# Reworking a minibinder against a bacterial DUF192 protein, one step at a time

The target is a DUF192 domain-containing protein from Bacteria; the sequence shown may be a single domain of it.

Target sequence: MIGTPRLYHTTSGACLAERLEIANTAWTRLCGLMFRRALAQGHALWIRPCNGVHTFWMRFAIDVVYLDREMRIVKLIENLRPFRLTMPQRAARSVIELPAHTIVQTGIQLGDQLRAVREGA

Starting binder sequence: PHLPPFDPAMSEEEARAYIERFLEVLRRAARRAGSSEEEIERHVALFRPQLLEVYREYRREAEEAAAQ

Computed backbone of the complex, before any changes:
């Protein structure tokens, strides 16, 4: 039984998300958080592979974290409102979408390391 | 959600065709979610030129990186 992983900021040890949903199929990456009513605090969506996102048909703003292959932060976007596009990031290999204001609340910065940890691991 | 990556070697006409394929996939998702055809086409019309500008900027960045 494989549980949803948790997302940690390695530098501080802080848990950024208790429930890290993974979008790693063509359909789940395409849909992301479209049409959902909210992204709850403590939840996040990890899209992989991915080097750019849009918020077409989203109902709420999100924070966006671009990660390289080692899960180091290569770009941060705060409070990305619905119906927007981002510029694709050549260095990024995946993206994590977080509730709006998570970046400012947790203090994560460019170059910081993140880590996904599964229950029972 | 995922923005499918552009190939910076595409011509502008190839990029427009690629963008239309992406928009068609978005249309299917919106229909599944219950959006009307009128709402879908209104949003698609707003997004199409923005996608083309993102492609042009991404191509420009790739050309600049290759020149170094």
């Amino acid at each position: 039984m494989i549980g949803t992983p948790r997302l940690y900021h390695t530098t501080s040890g802080a848990c950024l998300a208790e429930r890290l949903e993974i979008a790693n199929t063509a359909w789940t990456r395409l849909c992301g958080l479209m049409f959902r009513r909210a992204l709850a605090q403590g939840h996040a969506l990890w899209i992989r592979p991915c080097n750019g996102v849009h918020t077409f048909w989203m109902r709420f703003a999100i924070d966006v974290v671009y990660l390289d292959r080692e899960m180091r932060i290569v770009k941060l976007i705060e409070n990305l409102r619905p119906f927007r596009l981002t510029m694709p990031q050549r260095a990024a290999r995946s993206v994590i979408e977080l509730p709006a204001h998570t970046i400012v609340q947790t203090g994560i910065q460019l170059g910081d390391q993140l880590r996904a940890v599964r229950e029972g691991a | 959600p995922h923005l499918p990556p552009f190939d910076p070697a595409m011509s502008e006409e190839e990029a427009r065709a690629y963008i239309e394929r992406f928009l068609e996939v978005l249309r299917r998702a919106a229909r599944r979610a219950g959006s009307s055809e009128e709402e879908i086409e209104r949003h698609v019309a707003l997004f199409r030129p923005q996608l083309l500008e993102v492609y042009r900027e991404y191509r420009r960045e790739a050309e600049e990186a290759a020149a170094q």

Every structure and every outcome below is computed, with binding effects inferred from modelled complexes and how well their interfaces score; nothing was measured.

## V25F + L26K + A29G + A30L

Q: The parent here is the starting binder. These four positions lie on its helix 1. V25 packs against target L30; L26 reaches target L30, M34 and W57; A29 sits on target W27; A30 rests against target F35 and W57. Would changing all four be predicted to mature affinity?

A: No, it is predicted to erode affinity, and by a large margin. The parent stays. The model finds no reliable placement for the new side chains, so their contacts cannot be read. One likely factor is L26K, which puts a charge where leucine met greasy residues, but the four substitutions are not separated.

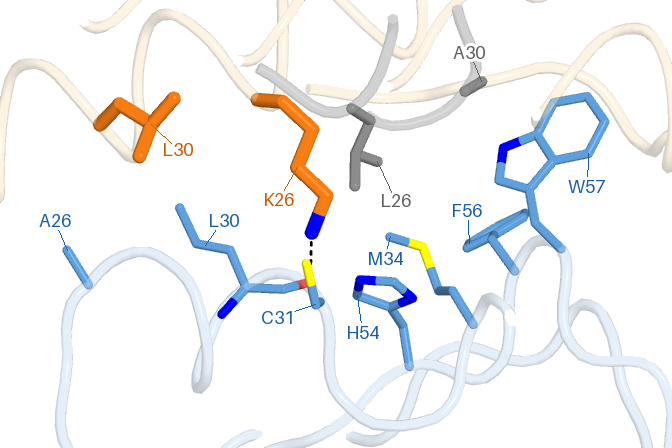
Close-up of L26K and A30L, old side chains gray and new ones orange, with target residues including L30, M34, F56 and W57 in blue. Throughout, dashed lines are the polar contacts of just the one model drawn; the text counts only contacts that most of the models share.

## Y58K

Q: Y58, on the binder's helix 2, packs against target P88 and R90. Does lysine here bring about stronger predicted binding than the parent's tyrosine?

A: No, predicted binding weakens, and the parent is kept. K58 only grazes target P88 and loses R90. Lysine has no aromatic ring to lay against these residues, and its positive charge is a poor match for an arginine, which probably explains the loss.

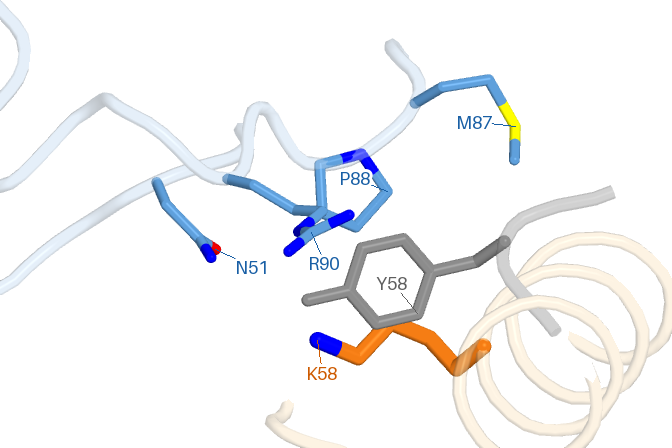
Close-up of Y58K with target residues N51, M87, P88 and R90.

## L26W

Q: L26, on helix 1, packs against target L30, M34 and W57. Is swapping it for the much larger tryptophan deleterious to predicted binding?

A: Yes, strongly deleterious in the prediction, so leucine remains. The complex is not modelled with enough confidence to list new contacts. Tryptophan is greasy too, so polarity is not the problem; its bulk may simply be too much for the space leucine fills.

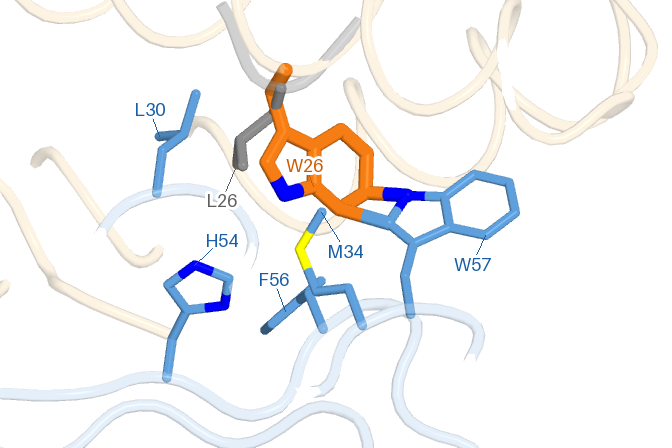
Close-up of L26W with target residues L30, M34, H54, F56 and W57.

## A9L + V25L + S35P + Y58R

Q: A9, in a loop, has no steady contact with the target. V25 packs on target L30, S35 lightly brushes target F35 and W57 from the loop after helix 1, and Y58 covers target P88 and R90. Would this four-part step be considered affinity-maturing by the model?

A: No, predicted affinity stays flat, and none of the four is carried forward. L9 still touches nothing steadily, L25 keeps L30, and P35 packs on target F35. R58 packs on target M87 and P88 but brings its positive charge close to R90. Gains and costs may cancel here, though the step cannot show which substitution does what.

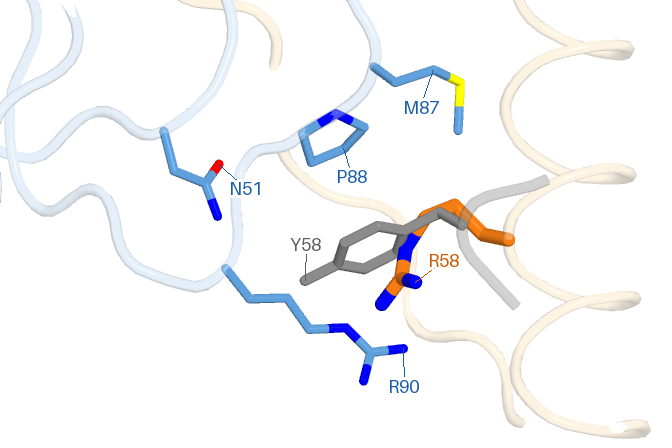
Close-up of Y58R with target residues N51, M87, P88 and R90.

## P1V

Q: P1, at the binder's very start, packs against target C31, G32, M34, H54 and M58, and shares a backbone-to-backbone hydrogen bond with H54. Does valine bring about stronger predicted binding?

A: No, predicted binding weakens greatly, and proline stays. The new pose is too uncertain to read, so contacts offer no explanation. The result does suggest that this first residue matters, even though the change is from one small greasy side chain to another.

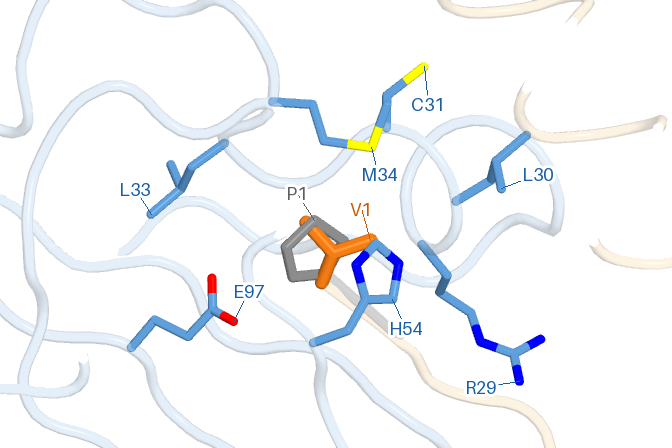
Close-up of P1V with target residues including L30, C31, M34, H54 and E97.

## S35V + F47M

Q: S35 only brushes target F35 and W57. F47, on helix 2, packs against target F56 and L85. Is this paired step deleterious to predicted binding?

A: No, it is predicted to be advantageous, and both substitutions enter the parent. V35 now packs on target F35, while M47 packs on H54 and F56, giving up L85. Y58 also gains a hydrogen bond to target N51. Valine is greasier than serine and so plausibly suits an aromatic neighbor better, but the pair was tried together and neither can claim the credit.

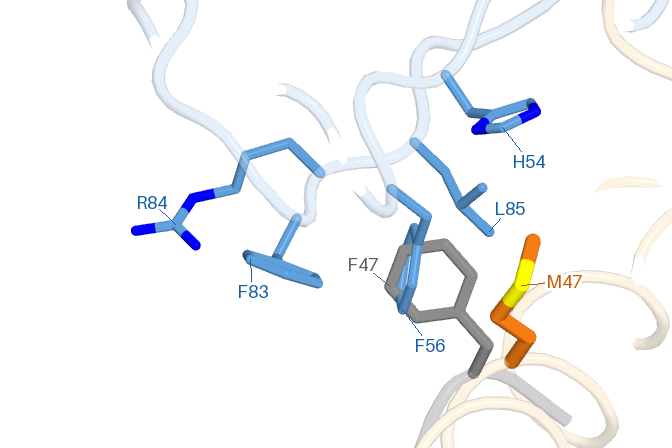
Close-up of F47M with target residues H54, F56, F83, R84 and L85.

## M47F + E61P

Q: M47 now packs on target H54 and F56. E61, near the end of helix 2, just brushes target M87. Would restoring phenylalanine at 47 and adding proline at 61 be predicted to mature affinity?

A: No, it is predicted to erode affinity, and the parent is unchanged. F47 actually touches more, packing on H54, F56 and L85, and P61 merely skims R90. Elsewhere, L26 loses L30, A29 loses W27, and Y58 loses its bond to N51. Proline fits poorly within a helix, which may have shifted the pose, but the two substitutions are not separated.

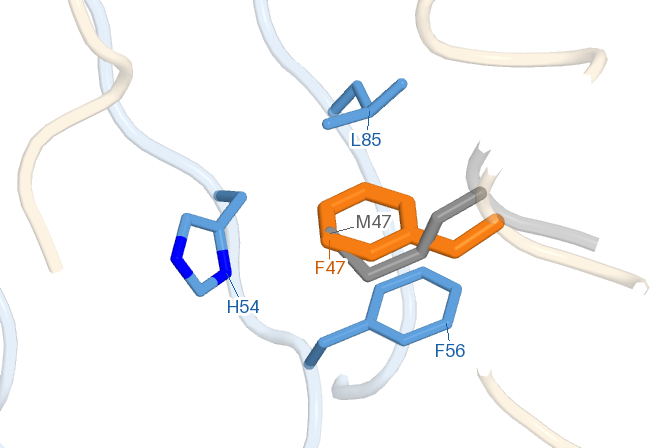
Close-up of M47F with target residues H54, F56 and L85.

## V25G

Q: V25, on helix 1, packs on target L30. Does removing its side chain altogether bring about stronger predicted binding than the parent's?

A: Yes, stronger binding is predicted, and G25 joins the parent. Yet it only lightly touches target W27 and L30, and A29 loses its packing on W27. V54 does gain M87, while Y58 lets go of it. These contacts do not explain the gain; they show only that valine's packing here was dispensable.

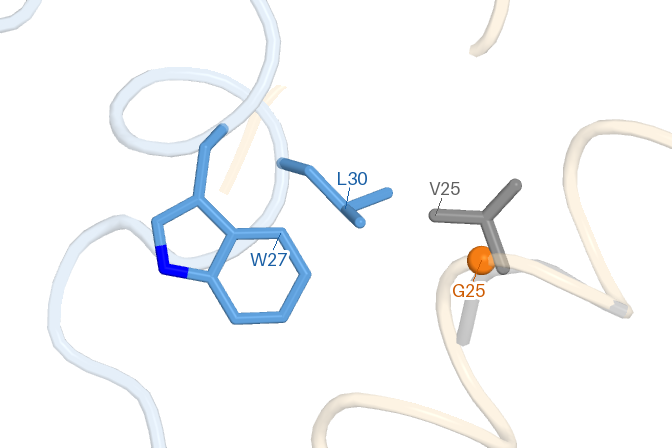
Close-up of V25G with target residues W27 and L30.

## Y58P

Q: Y58 now packs on target P88 and R90 and hydrogen-bonds to N51. Is proline at this helix 2 position deleterious to predicted binding?

A: Yes, strongly deleterious in the prediction, and tyrosine stays. P58 makes only slight contact with target M87 and R90, and the bond to N51 is gone. L3 also loses P88, and V54 loses M87. Proline lacks the ring and the polar group of tyrosine, and it tends to disturb helices, so the loss is unsurprising.

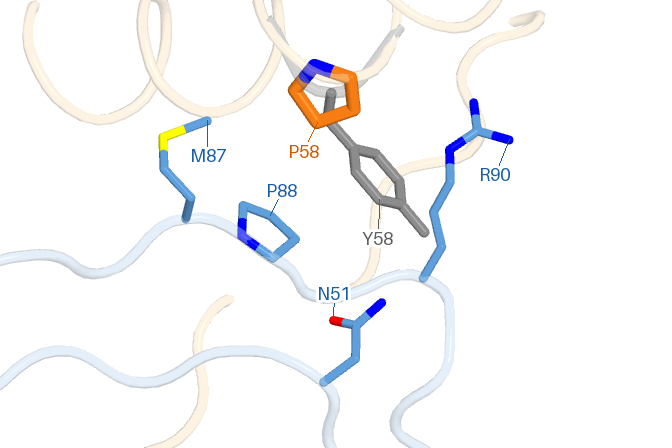
Close-up of Y58P with target residues N51, M87, P88 and R90.

## M47S + L51W

Q: M47 packs on target H54 and F56; one helical turn on, L51 packs on target L85. Would a smaller residue at 47 and a larger one at 51 be considered an affinity-maturing change by the model?

A: No, a large loss of affinity is predicted, and the parent stands. S47 keeps only F56, while W51 spreads over H54, F56 and L85. Around them, V35 loses target F35, H43 loses F56 and Q50 loses L85. The bulky tryptophan may be crowding its neighbors, though the serine could also share the blame.

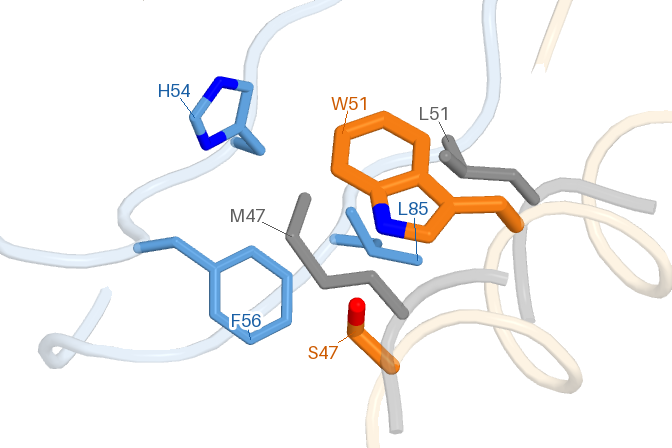
Close-up of M47S and L51W with target residues H54, F56 and L85.

## H43Q

Q: H43, on helix 2, packs on target F56, W57 and F83. Does glutamine bring about stronger predicted binding?

A: No; predicted binding matches the parent, which keeps histidine for now. Q43 still packs on W57 and F83 and gives up only F56. Both side chains are polar and of middling size, which may be why the model hardly distinguishes them.

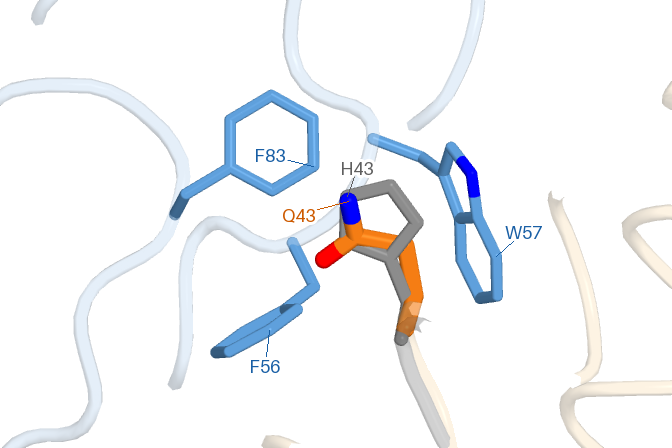
Close-up of H43Q with target residues F56, W57 and F83.

## P1I

Q: P1 still packs on target C31, G32, M34, H54 and M58, with its backbone bonded to that of H54. Is isoleucine here deleterious to predicted binding?

A: Yes, deleterious by a wide margin in the prediction, so P1 remains. Oddly, I1 keeps most of the packing, adds L30, keeps the H54 bond and gains a hydrogen bond from its own backbone to E97. Farther away, L3 loses P88 and V54 loses M87. The local contacts do not account for so large a drop.

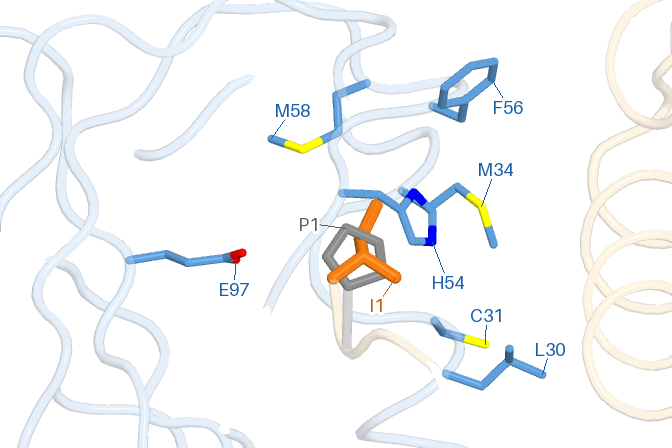
Close-up of P1I with target residues including L30, C31, M34, H54 and E97.

## P1N + H2Q + A33R + V54Q

Q: P1 has the contacts just described. H2 packs on target R29 and C50 and pairs backbone to backbone with R29. A33, on helix 1, packs on target F35, and V54, on helix 2, packs on M87 and P88. Would this four-part step be predicted to mature affinity?

A: No, predicted affinity stays flat, and nothing is carried forward. Still, N1 forms backbone pairs with R29, L30, C31 and H54, while its side chain bonds to the backbone of L33 and H54. It also hydrogen-bonds to E97. Q2 adds bonds to R29 and P49, R33 stays on F35, and Q54 trades its packing for L85 and a bond to T86. Putting polar groups at greasy position 54 may offset gains elsewhere, but that is untested.

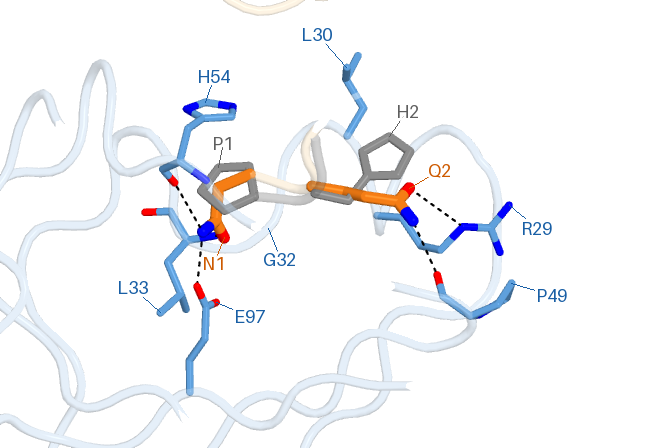
Close-up of P1N and H2Q with target residues including R29, L30, L33, H54 and E97.

## A30K + E61N

Q: A30, on helix 1, packs on target W57. E61 lightly touches target M87 and R90. Does this pair bring about stronger predicted binding than the parent?

A: No, predicted binding weakens greatly, and the parent holds. K30 packs on F35 and W57, and N61 touches what E61 did. However, V35 loses target F35, H43 loses F56, and Y58 loses its bond to N51. A long, charged side chain in place of small alanine among aromatics is a plausible cause, though N61 cannot be cleared.

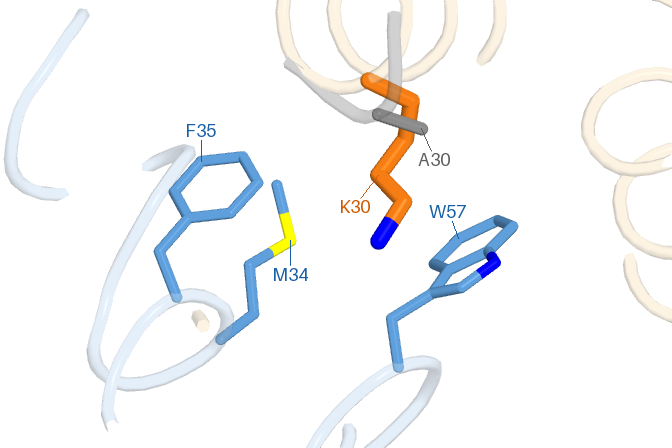
Close-up of A30K with target residues M34, F35 and W57.

## E61Q

Q: E61 lightly touches target M87 and R90. Is removing its negative charge, with little change in size, deleterious to predicted binding?

A: No, it is predicted to be neutral, and glutamate stays. Q61 lightly touches M87 and P88 instead. With contact this slight on either side of the swap, the charge at 61 probably contributes little.

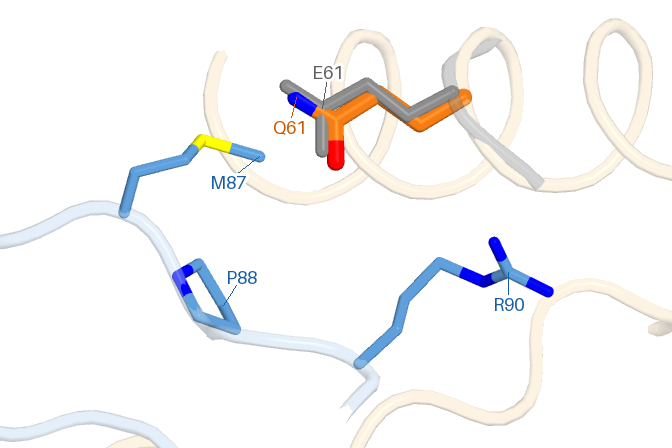
Close-up of E61Q with target residues M87, P88 and R90.

## E57P + E61K

Q: E57, on helix 2, packs on target M87, and E61 brushes M87 and R90. Would proline at 57 with lysine at 61 be considered affinity-maturing by the model?

A: No, affinity is predicted to erode badly, and neither is kept. P57 now scarcely meets M87, K61 only skims R90, and Y58 loses its bond to N51. A proline within the helix is the likelier culprit, but a lysine facing an arginine may add to the damage.

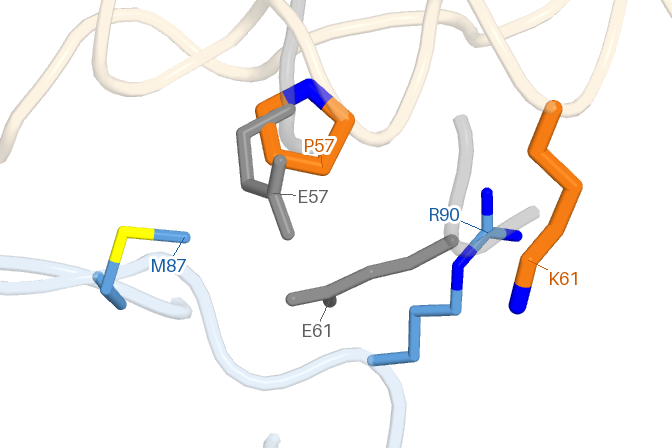
Close-up of E57P and E61K with target residues M87 and R90, the old binder laid onto the new pose.

## P1N + Y18L + R28E + H43Q

Q: P1 has its packing and single backbone pairing with H54. Y18, on helix 1, has no steady target contact, R28 only brushes target W27, and H43 packs on F56, W57 and F83. Does this four-part step bring about stronger predicted binding?

A: Yes, stronger binding is predicted, and all four enter the parent. N1 again pairs its backbone with R29, L30, C31 and H54, bonds through its side chain to the backbone of L33 and H54, and hydrogen-bonds to E97. E28 packs on W27, L18 touches nothing steadily, and Q43 keeps W57 and F83. The polar asparagine suits this bond-rich spot and may drive the gain, but the step does not isolate it.

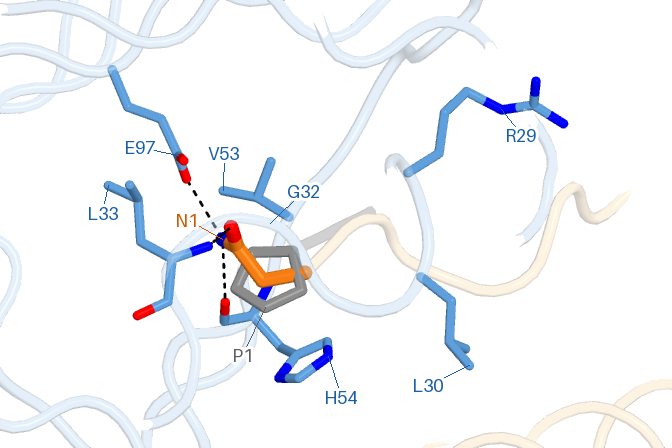
Close-up of P1N with target residues including R29, L30, L33, H54 and E97.

## N1V + A30G

Q: N1 now holds that network of hydrogen bonds and packs on target G32, H54 and M58. A30 packs on target W57. Is this pair deleterious to predicted binding?

A: Yes, severely so in the prediction, and the parent stays. V1 packs on L30, C31, G32, M34 and H54 but keeps only the backbone pairing with H54 and a backbone bond to E97. G30 just grazes F35 and W57. Valine's side chain cannot hydrogen-bond, a likely part of the loss, with A30G as a possible accomplice.

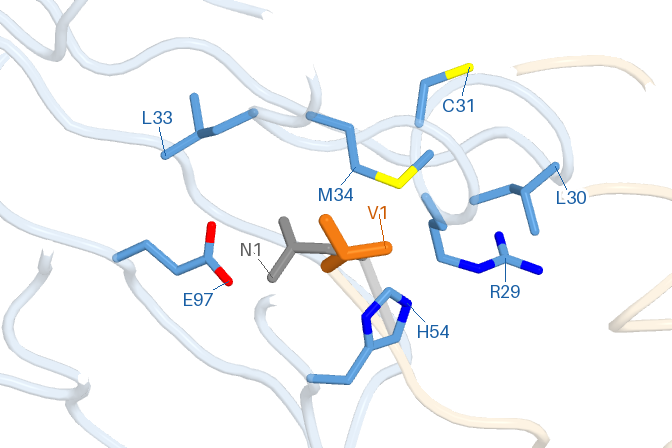
Close-up of N1V with target residues including R29, L30, C31, H54 and E97.

## G25I + E28K

Q: G25 lightly touches target W27 and L30, and E28 packs on W27. Would isoleucine at 25 and lysine at 28 be predicted to mature affinity?

A: No, predicted affinity erodes, and the parent keeps G25 and E28. I25 does pack on W27 and L30, but K28 hardly meets W27, and N1 loses its backbone pairing with C31 and its bond to E97. Bulk at 25 may disturb the fit nearby, though the pair leaves this open.

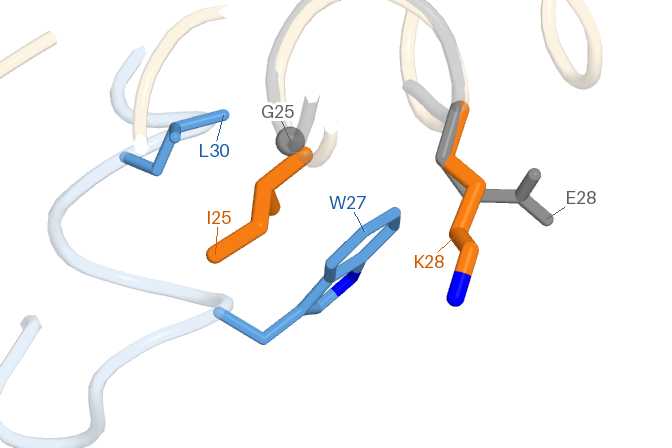
Close-up of G25I and E28K with target residues W27 and L30.

## The best design

The best design is therefore the parent from the P1N + Y18L + R28E + H43Q step. Relative to the start it also carries V25G, S35V and F47M. It is predicted to bind far better than the starting binder, with a confidently modelled interface.

Final binder sequence: NHLPPFDPAMSEEEARALIERFLEGLREAARRAGVSEEEIERQVALMRPQLLEVYREYRREAEEAAAQ

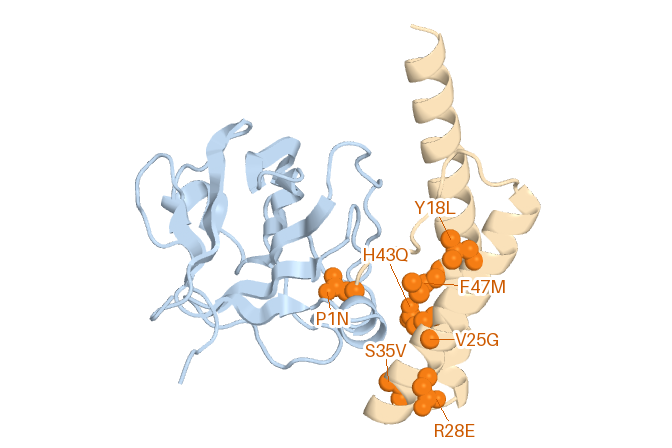
The whole final complex, target pale blue and binder pale orange, with the side chains that differ from the start as orange spheres.

## What this target wants from a binder

The predictions favor a binder whose first residue sits tightly against target R29 to C31, H54 and E97. Asparagine is the best choice seen at position 1, though always tested with other substitutions. Valine and isoleucine fare badly there, even when they pack well.

On helix 1, the predictions favor leucine at 26, against L30, M34 and W57; tryptophan alone fails, and lysine fails in company. Alanine at 30 is worth keeping, since leucine, lysine and glycine all appear in losing steps, though never alone. Position 25 favors glycine over valine, a preference the contacts do not explain. Glutamate at 28 looks suitable beside W27, but only on combined evidence.

On helix 2, tyrosine at 58 is the clearest anchor, covering P88 and R90 and reaching N51. Lysine and proline each lose there, while arginine was neutral only within a larger step. Methionine at 47 and leucine at 51 suit the greasy patch of F56 and L85, again on combined evidence. Position 43 accepts histidine or glutamine, and position 61 tolerates glutamate or glutamine.

Above all, avoid proline within helix 2: each step containing one, at 57, 58 or 61, is predicted to do worse. Be wary, too, of judging by contact alone, because several losing substitutions touch as much of the target as the residues they replace, or more.